Scientist: The target is a phage integrase SAM-like domain-containing protein from Flavobacteriales: MHTLIPIFQHHNKQMKALVPQEYVPGTLERYETALKHTQEFMKHQYNIDDIPLEDINHAFIMDYDFYLRKERGL

The starting antibody Fv, with heavy (HC) and light (LC) chains each numbered sequentially, is: VH: QVQLQQSGGGSVKPGGSLKLSCSASGFTFKNDNVSWVRQTPEKRLEWVASMLFGNREYYPDTVKGRFTISRDTVKNIVYLQMSSLRSEDTAMYYCVRIYKMLRYWGQGTTVTVSS VL: DVLLTQTPLSLPVSLGEQASISCRSSQSLLTSYGSTYLEWYLQKPGQSPKLLIYKVSNRASGVPDRFSGSGSGTDFTLKISRVEAEDLGIYYCFQNLQSPYTFGGGTKLEIK

In silico complex, binder last:
């Protein structure tokens, strides 16, 4: 079963290895911030630490978008 | 107004079974996180079950294999099925709805396991 | 498993005095992304527990500002600046970081 957080972490680890050749440091920082917000959202909204990819649905995305706007000001 | 009404407690002998119910009004148990927390006669609080997002079930080792949490969204009830009960399972059992940073506790129901 | 140790076990106070309750965790409750999942509950006589503080220092809705939480990592404190009769009961800390989720042993706040 594949879950979101390890995939996200792996992506950021790969991106880190390619700074500065393929990405500027600010780009990595944005993705690490996105990971943090995703983890905080899931704990805030659903009291979970991770989510199976198959469970990510429209409601999840809408709740996350609302969370970012209301709780983080983004 | 959100309310959780509990039922199904009682006295049983060791090895027995009970099924606790937690009925909701003011919201539906669709995707909400629900936990069961027990309070021993010594006033210690212990987490014993959770049903989280995606109907994923979680238990501490002390009750794993003996307790099962379930949800009936039509009747709007969460259950705790308890089997192979032991004297150390004697406690006041609370259902707890977790919604963001809000916690809604039922009134509690007493389970007594003694010979 | 995360063990939470509360001190004192019993805390007699006079009304209007400050009370301070300690909770020590056997492991850090700080996540890699900066959140710390330590909560405080009050159980008044004959009632279910109620959330007072979440994430160390955030007061739950309706909780008076005389309640404050502080701490970091493994050491946490709940303070009540002026104890009122309605504050009497048993206080519990709780970690919501990792399964099995665990409570402290409780601190009974009572009148001298």
């Amino acid at each position: 079963m594949h879950t979101l957080i390890p995939i996200f972490q792996h992506h950021n680890k790969q991106m880190k290895a390619l700074v500065p050749q393929e990405y500027v440091p600010g780009t990595l920082e944005r993705y690490e911030t996105a990971l943090k917000h995703t983890q905080e959202f899931m704990k805030h909204q659903y009291n979970i630490d991770d989510i199976p990819l198959e469970d990510i649905n429209h409601a999840f995305i809408m709740d996350y978008d609302f969370y970012l706007r209301k709780e983080r000001g983004l | 107004q959100v309310q959780l009404q509990q039922s199904g407690g009682g006295s049983v002998k060791p090895g027995g079974s009970l099924k606790l119910s937690c009925s909701a009004s003011g919201f539906t148990f669709k995707n909400d996180n629900v936990s069961w927390v027990r309070q021993t006669p010594e006033k210690r609080l212990e987490w014993v079950a959770s049903m989280l997002f995606g109907n994923r079930e979680y238990y501490p080792d002390t009750v794993k294999g003996r307790f099962t949490i379930s949800r009936d969204t039509v009747k709007n009830i969460v259950y705790l099925q308890m089997s192979s009960l032991r004297s150390e399972d004697t406690a006041m059992y609370y259902c707890v709805r977790i919604y963001k940073m809000l916690r809604y506790w039922g009134q509690g129901t007493t389970v007594t396991v003694s010979s | 498993d995360v063990l939470l140790t509360q001190t004192p076990l019993s805390l007699p106070v006079s009304l209007g005095e400050q009370a301070s309750i300690s909770c020590r965790s056997s492991q850090s409750l700080l996540t890699s992304y900066g959140s710390t999942y330590l909560e405080w509950y009050l159980q008044k006589p004959g009632q279910s527990p109620k959330l007072l503080i979440y994430k160390v220092s955030n007061r739950a809705s309706g909780v008076p500002d005389r309640f404050s939480g502080s701490g970091s990592g493994t050491d946490f404190t709940l303070k009540i600046s002026r104890v009122e009769a309605e504050d009497l009961g048993i206080y519990y800390c709780f970690q919501n970081l990792q399964s099995p989720y665990t409570f402290g042993g409780g601190t009974k706040l009572e009148i001298k």

Colleague: All structures and binding outcomes here are computed rather than measured.

Scientist: The first mutant changes LC Y to K at position 33, S to N at 35 and L to T at 97. LC Y33 rests against target K36, Q39 and E40, while LC S35 grazes target E40 and LC L97 grazes target K43 and D49. Would it lose grip?

Colleague: Yes, its predicted grip loosens greatly, and no reliable binding arrangement emerges. Losing the aromatic ring may matter, but the mutations' effects can't be separated.

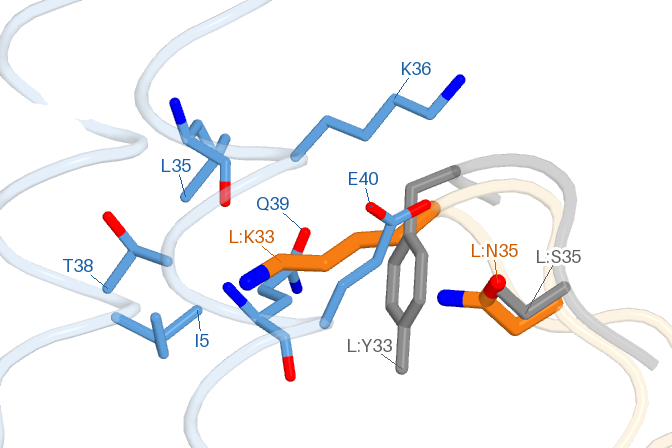
LC Y to K at 33 and S to N at 35 are laid onto the earlier pose near target K36, Q39 and E40, with old side chains gray, new ones orange and target residues blue. These views use one predicted model apiece and draw its polar contacts as dashes; a bond that most other predictions lack is treated as absent in the text.

Scientist: Take HC F to I at position 53, HC G to D at 54 and LC N to T at 96. The phenylalanine contacts target Y46, I48, I51 and D55, the glycine skims target D55, and the asparagine hydrogen-bonds to target K43 and N47. Good or bad for binding?

Colleague: Very bad, in the prediction, which cannot place the antibody with confidence. Lost packing or repulsion between the new aspartate and target D55 could contribute.

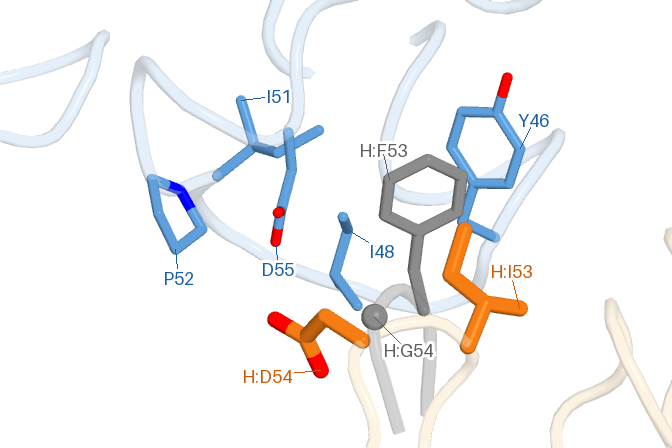
HC F to I at 53 and G to D at 54 appear with target Y46, I48, I51 and D55.

Scientist: Now HC R to W at position 56, with LC Y to H at 33 and Y to D at 101. HC R56 touches target P52 and forms salt bridges with E54 and D55. LC Y33 covers target K36, Q39 and E40, while LC Y101 has no consistent contact. Harmful or helpful?

Colleague: Predicted to be very harmful. With no trustworthy complex to inspect, no single mutation can be blamed.

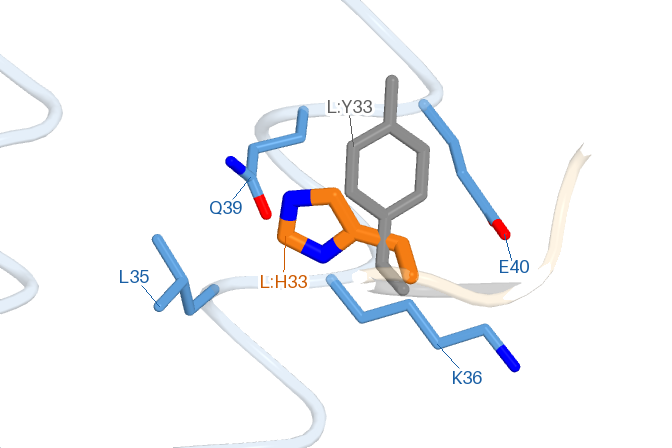
LC Y to H at 33 is laid onto the earlier pose beside target K36, Q39 and E40.

Scientist: Consider LC Y to L at position 33 alone, replacing the CDR-L1 ring against target K36, Q39 and E40. True or false: this mutant binds less tightly than the baseline.

Colleague: True, predicted binding is far weaker, with no dependable pose. Leucine is hydrophobic, but probably cannot replace a broad, flat ring lying across those long side chains.

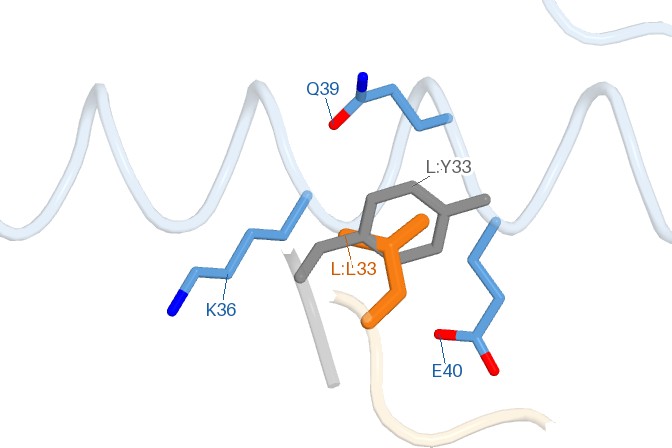
LC Y to L at 33 is shown with target K36, Q39 and E40.

Scientist: Is HC F to E at position 53 expected to keep, gain or lose binding? This CDR-H2 phenylalanine sits against target Y46, I48, I51 and D55.

Colleague: Likely to lose a great deal, and the antibody's placement becomes uncertain. A carboxylate presumably fits poorly in a mostly hydrophobic patch edged by an aspartate.

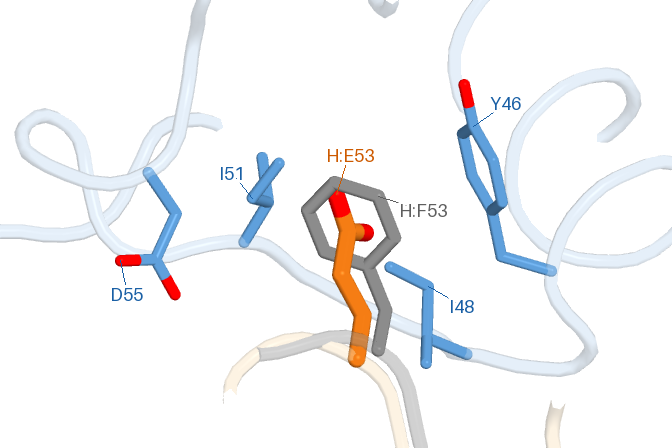
HC F to E at 53 is laid onto the earlier pose among target Y46, I48, I51 and D55.

Scientist: Next is HC N to T at position 33, with LC S to R at 35 and Y to L at 37. HC N33, in CDR-H1, leans on target Y46 and hydrogen-bonds to its backbone. LC S35 grazes target E40, and LC Y37 meets target K43. Is this neutral?

Colleague: No, it's predicted to be beneficial, and becomes the baseline. HC T33 keeps the hydrogen bond, and LC L37 still meets target K43. LC R35 forms a salt bridge with target E40, though it approaches the like-charged target R72, and HC R56 loses its salt bridges. The new charge pair may explain the gain, but its effect isn't isolated.

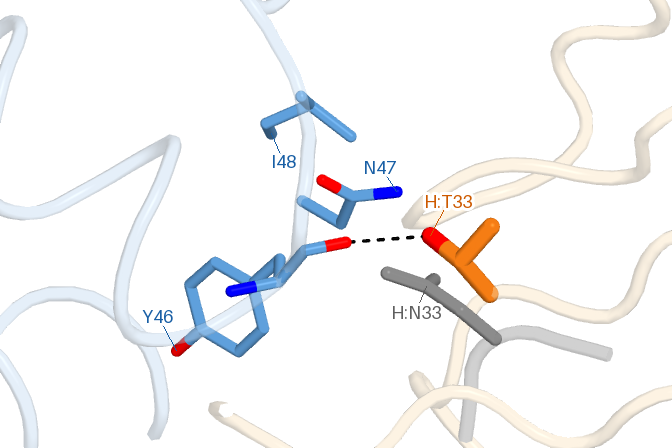
HC N to T at 33 appears beside target Y46, N47 and I48.

Scientist: In this baseline, HC K100 of CDR-H3 lies against target Q45. With K to L at position 100, would the antibody lose grip?

Colleague: Yes, the modelled grip loosens sharply, leaving no convincing complex. This polar spot may prefer lysine's charge or flexible reach to a branched hydrocarbon.

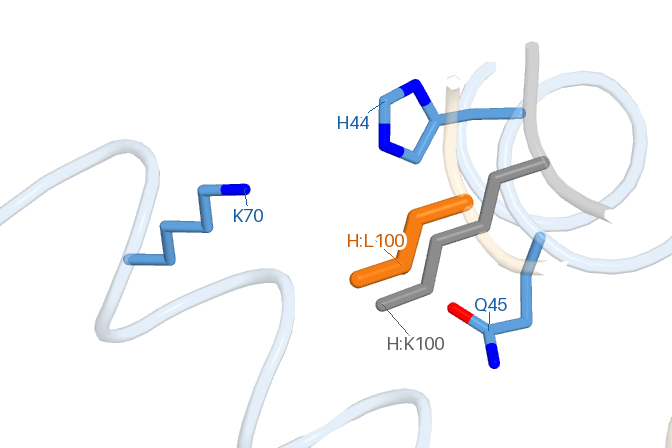
HC K to L at 100 is shown with target H44, Q45 and K70.

Scientist: LC Y to F at position 33 removes only the hydroxyl from the ring on target K36, Q39 and E40. Good or bad?

Colleague: Bad, as computed. The ring keeps those contacts and adds target K43, and HC R56 regains its salt bridges, so the contacts don't explain the loss. The hydroxyl seems to matter, perhaps because its surroundings are polar.

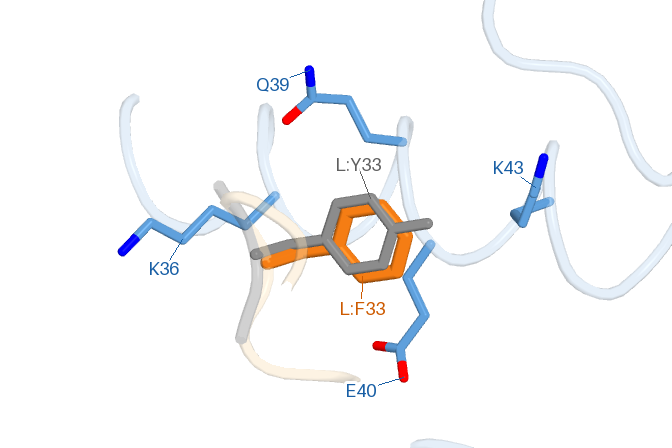
LC Y to F at 33 appears with target K36, Q39, E40 and K43.

Scientist: LC N96, in CDR-L3, makes a backbone hydrogen bond to target K43 and also bonds to target N47. Is N to W at position 96 harmful or helpful?

Colleague: Very harmful, by prediction, and no clear binding mode remains. The bulky indole probably cannot fit where the small amide makes its hydrogen bond.

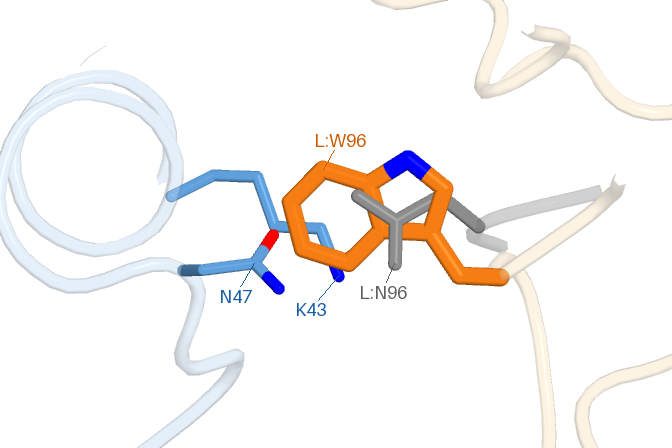
LC N to W at 96 is laid onto the earlier pose near target K43 and N47.

Scientist: LC N to R at position 96 replaces that same partner of target K43 and N47. True or false: it binds less tightly than the baseline.

Colleague: True, it is expected to bind far less tightly, and its pose is unresolved. Arginine can donate hydrogen bonds, but may be too long here, and target K43 could repel it.

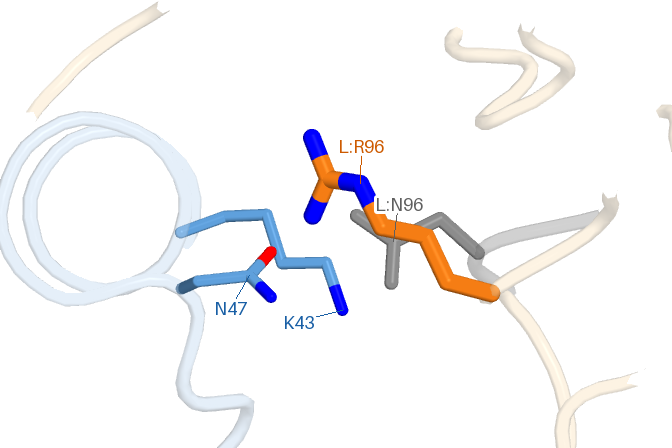
LC N to R at 96 is laid onto the earlier pose near target K43 and N47.

Scientist: Within LC CDR-L1, take S to T at position 32, R to L at 35 and L to P at 37. The serine brushes target K36 and Q39, the arginine pairs with target E40, and the leucine contacts target K43. Should binding hold, rise or fall?

Colleague: It's predicted to fall steeply. LC T32 brushes the same residues, but LC L35 only skims target E40 and LC P37 has no lasting contact. The lost salt bridge and packing are plausible causes, and proline may distort the loop.

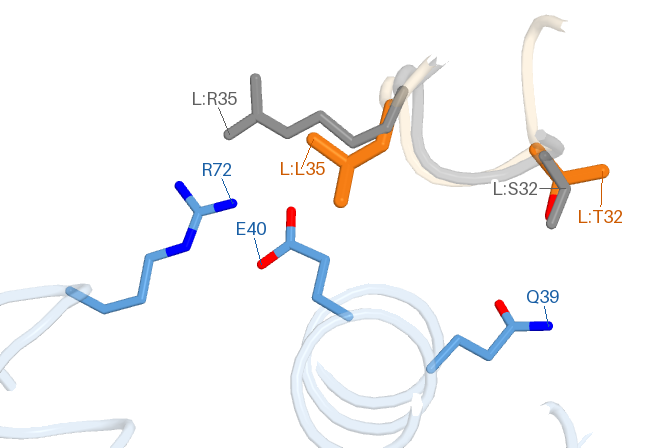
LC R to L at 35 and S to T at 32 appear with target Q39, E40 and R72.

Scientist: HC L52, in CDR-H2, rests on target I48. Is L to V at position 52 neutral for binding?

Colleague: No, it's computed to be beneficial, and joins the baseline. Valine still meets target I48. HC R56 recovers its salt bridges with target E54 and D55, while HC K100 leaves target Q45. The shorter side chain may let the loop settle more favorably.

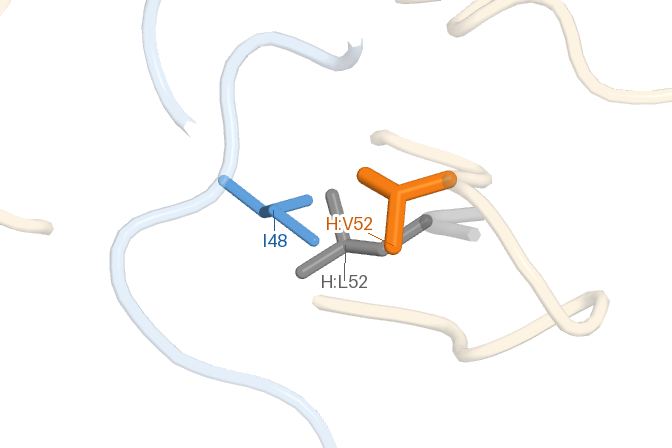
HC L to V at 52 is shown beside target I48.

Scientist: LC S99, in CDR-L3, has no consistent target contact. Would S to R at position 99 loosen the grip?

Colleague: No, the predicted grip tightens, so this mutation is carried forward. Arginine makes no stable contact either, so direct contacts don't explain the gain.

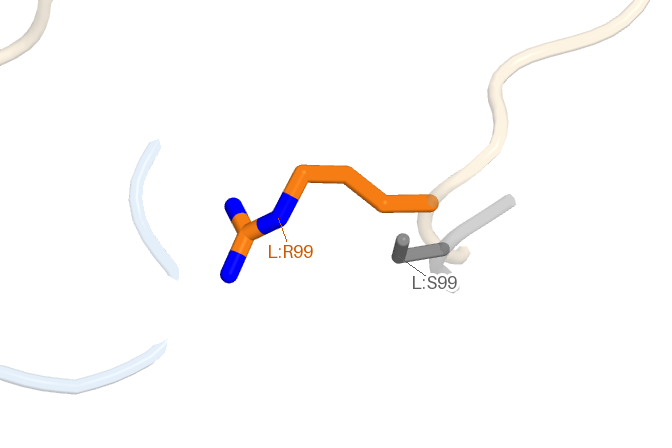
LC S to R at 99 is shown with no target residue close enough to draw.

Scientist: LC S32 now hydrogen-bonds to target Q39. Good or bad for binding: S to T at position 32 alone?

Colleague: Neither, in the prediction, and the baseline keeps serine. Threonine makes the same bond, suggesting that either small hydroxyl side chain serves.

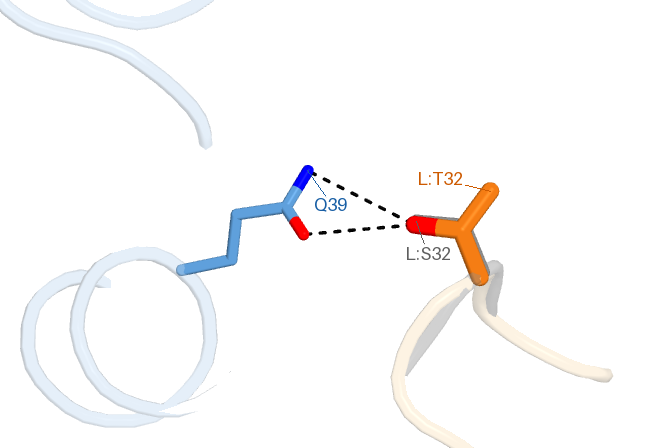
LC S to T at 32 appears beside target Q39.

Scientist: Now HC F to Y at position 53, HC I to V at 98 and LC S to R at 32. The phenylalanine currently contacts target Y46, I51 and F60, the isoleucine touches target N47, and the serine bonds to target Q39. Harmful or helpful?

Colleague: Harmful, as modelled. HC Y53 keeps its neighbors, adds target D55 and hydrogen-bonds to target N57, while HC V98 still touches target N47. LC R32 only brushes target Q9, K36 and Q39. Losing serine's hydrogen bond may outweigh the additions, though any of these mutations could contribute.

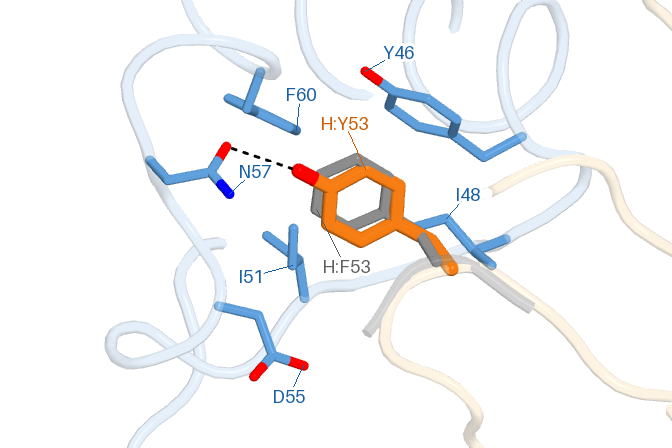
HC F to Y at 53 is shown with target Y46, I51, D55, N57 and F60.

Scientist: Consider HC Y to I at position 99, with LC N to L at 96 and Y to F at 101. HC Y99 has no regular contact, while LC N96 bonds to target K43 and N47, which LC Y101 grazes. True or false: binding is weaker than the baseline's.

Colleague: True, it's predicted to be much weaker. HC I99 and LC F101 behave like their predecessors, and HC F53 gains contact with target D55. LC L96 lies against target K43 and keeps the backbone bond, but loses the bond to target N47. That points to the missing amide, without isolating it.

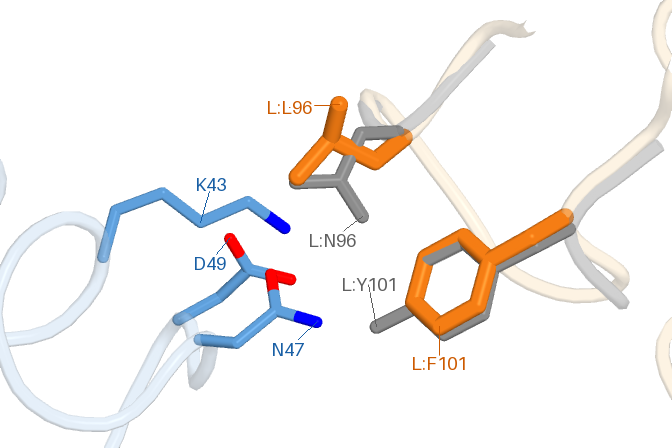
LC N to L at 96 and Y to F at 101 appear with target K43, N47 and D49.

Scientist: Take HC F to Y at position 53, HC M to G at 101 and LC N to D at 96. The phenylalanine meets target Y46, I51 and F60, the methionine rests on target H44, and the asparagine bonds to target K43 and N47. Is binding expected to be kept, gained or lost?

Colleague: A large loss is expected. HC Y53 again adds target D55 and N57, but HC G101 hardly reaches target H44. LC D96 keeps the backbone bond, yet touches target N47 without hydrogen-bonding. HC T33 gains packing against target Y46, while HC K100 leaves target H44 and LC S32 loses its bond to target Q39. Several losses probably add up.

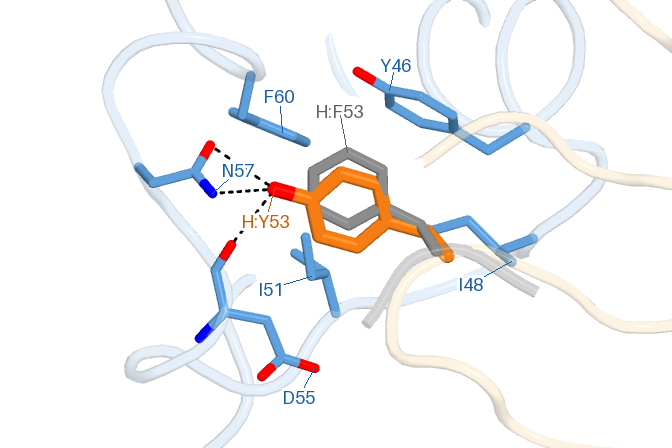
HC F to Y at 53 appears among target Y46, I51, D55, N57 and F60.

Scientist: This LC mutant has Y to I at position 33, R to K at 35 and Y to M at 101. LC Y33 covers target K36, Q39 and E40, LC R35 pairs with target E40, and LC Y101 grazes target K43 and N47. Is it neutral?

Colleague: No, it's predicted to be strongly detrimental. LC I33 keeps the same neighbors, but LC K35 forms no salt bridge and LC M101 only skims target N47. LC S32 loses its bond to target Q39, although HC K100 gains a backbone bond with target H44. The flat ring and arginine's reach may both matter.

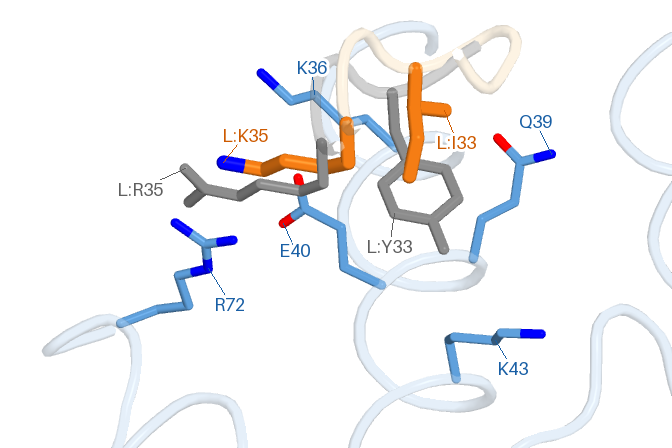
LC Y to I at 33 and R to K at 35 are shown with target K36, Q39, E40, K43 and R72.

Scientist: Which design is best overall?

Colleague: The one with HC N to T at 33 and L to V at 52, plus LC S to R at 35, Y to L at 37 and S to R at 99. Its predicted binding is far better than the start's, with moderate confidence in the interface: VH: QVQLQQSGGGSVKPGGSLKLSCSASGFTFKNDTVSWVRQTPEKRLEWVASMVFGNREYYPDTVKGRFTISRDTVKNIVYLQMSSLRSEDTAMYYCVRIYKMLRYWGQGTTVTVSS VL: DVLLTQTPLSLPVSLGEQASISCRSSQSLLTSYGRTLLEWYLQKPGQSPKLLIYKVSNRASGVPDRFSGSGSGTDFTLKISRVEAEDLGIYYCFQNLQRPYTFGGGTKLEIK

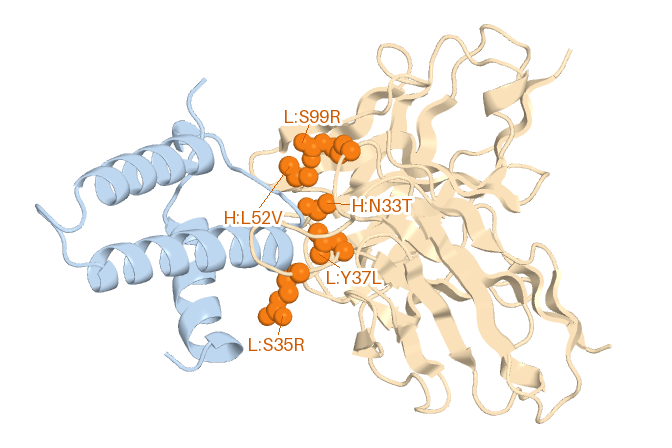
The whole final complex shows the target in pale blue, the binder in pale orange and side chains differing from the start as orange spheres.

Scientist: What does this target want from a binder?

Colleague: Along the target helix bearing K36, Q39, E40 and K43, the predictions favor tyrosine at LC 33 and a small hydroxyl at LC 32. LC R35 and K55 pair with target E40, and LC L37 meets target K43. Asparagine at LC 96 supplies hydrogen bonds to target K43 and N47, while the long side chains of HC K100 and M101 cover target H44.

For the target's hydrophobic Y46, I48, I51 and F60, they favor phenylalanine at HC 53 and compact valine at HC 52. Nearby, HC T33 bonds to the target backbone and HC R56 pairs with target E54 and D55. LC R99 helps for unclear reasons, and the gain from HC T33, LC R35 and LC L37 is supported only as a group.

The predictions argue against replacing LC Y33, even with phenylalanine, and against bulky residues at LC 96, glutamate at HC 53 or leucine at HC 100.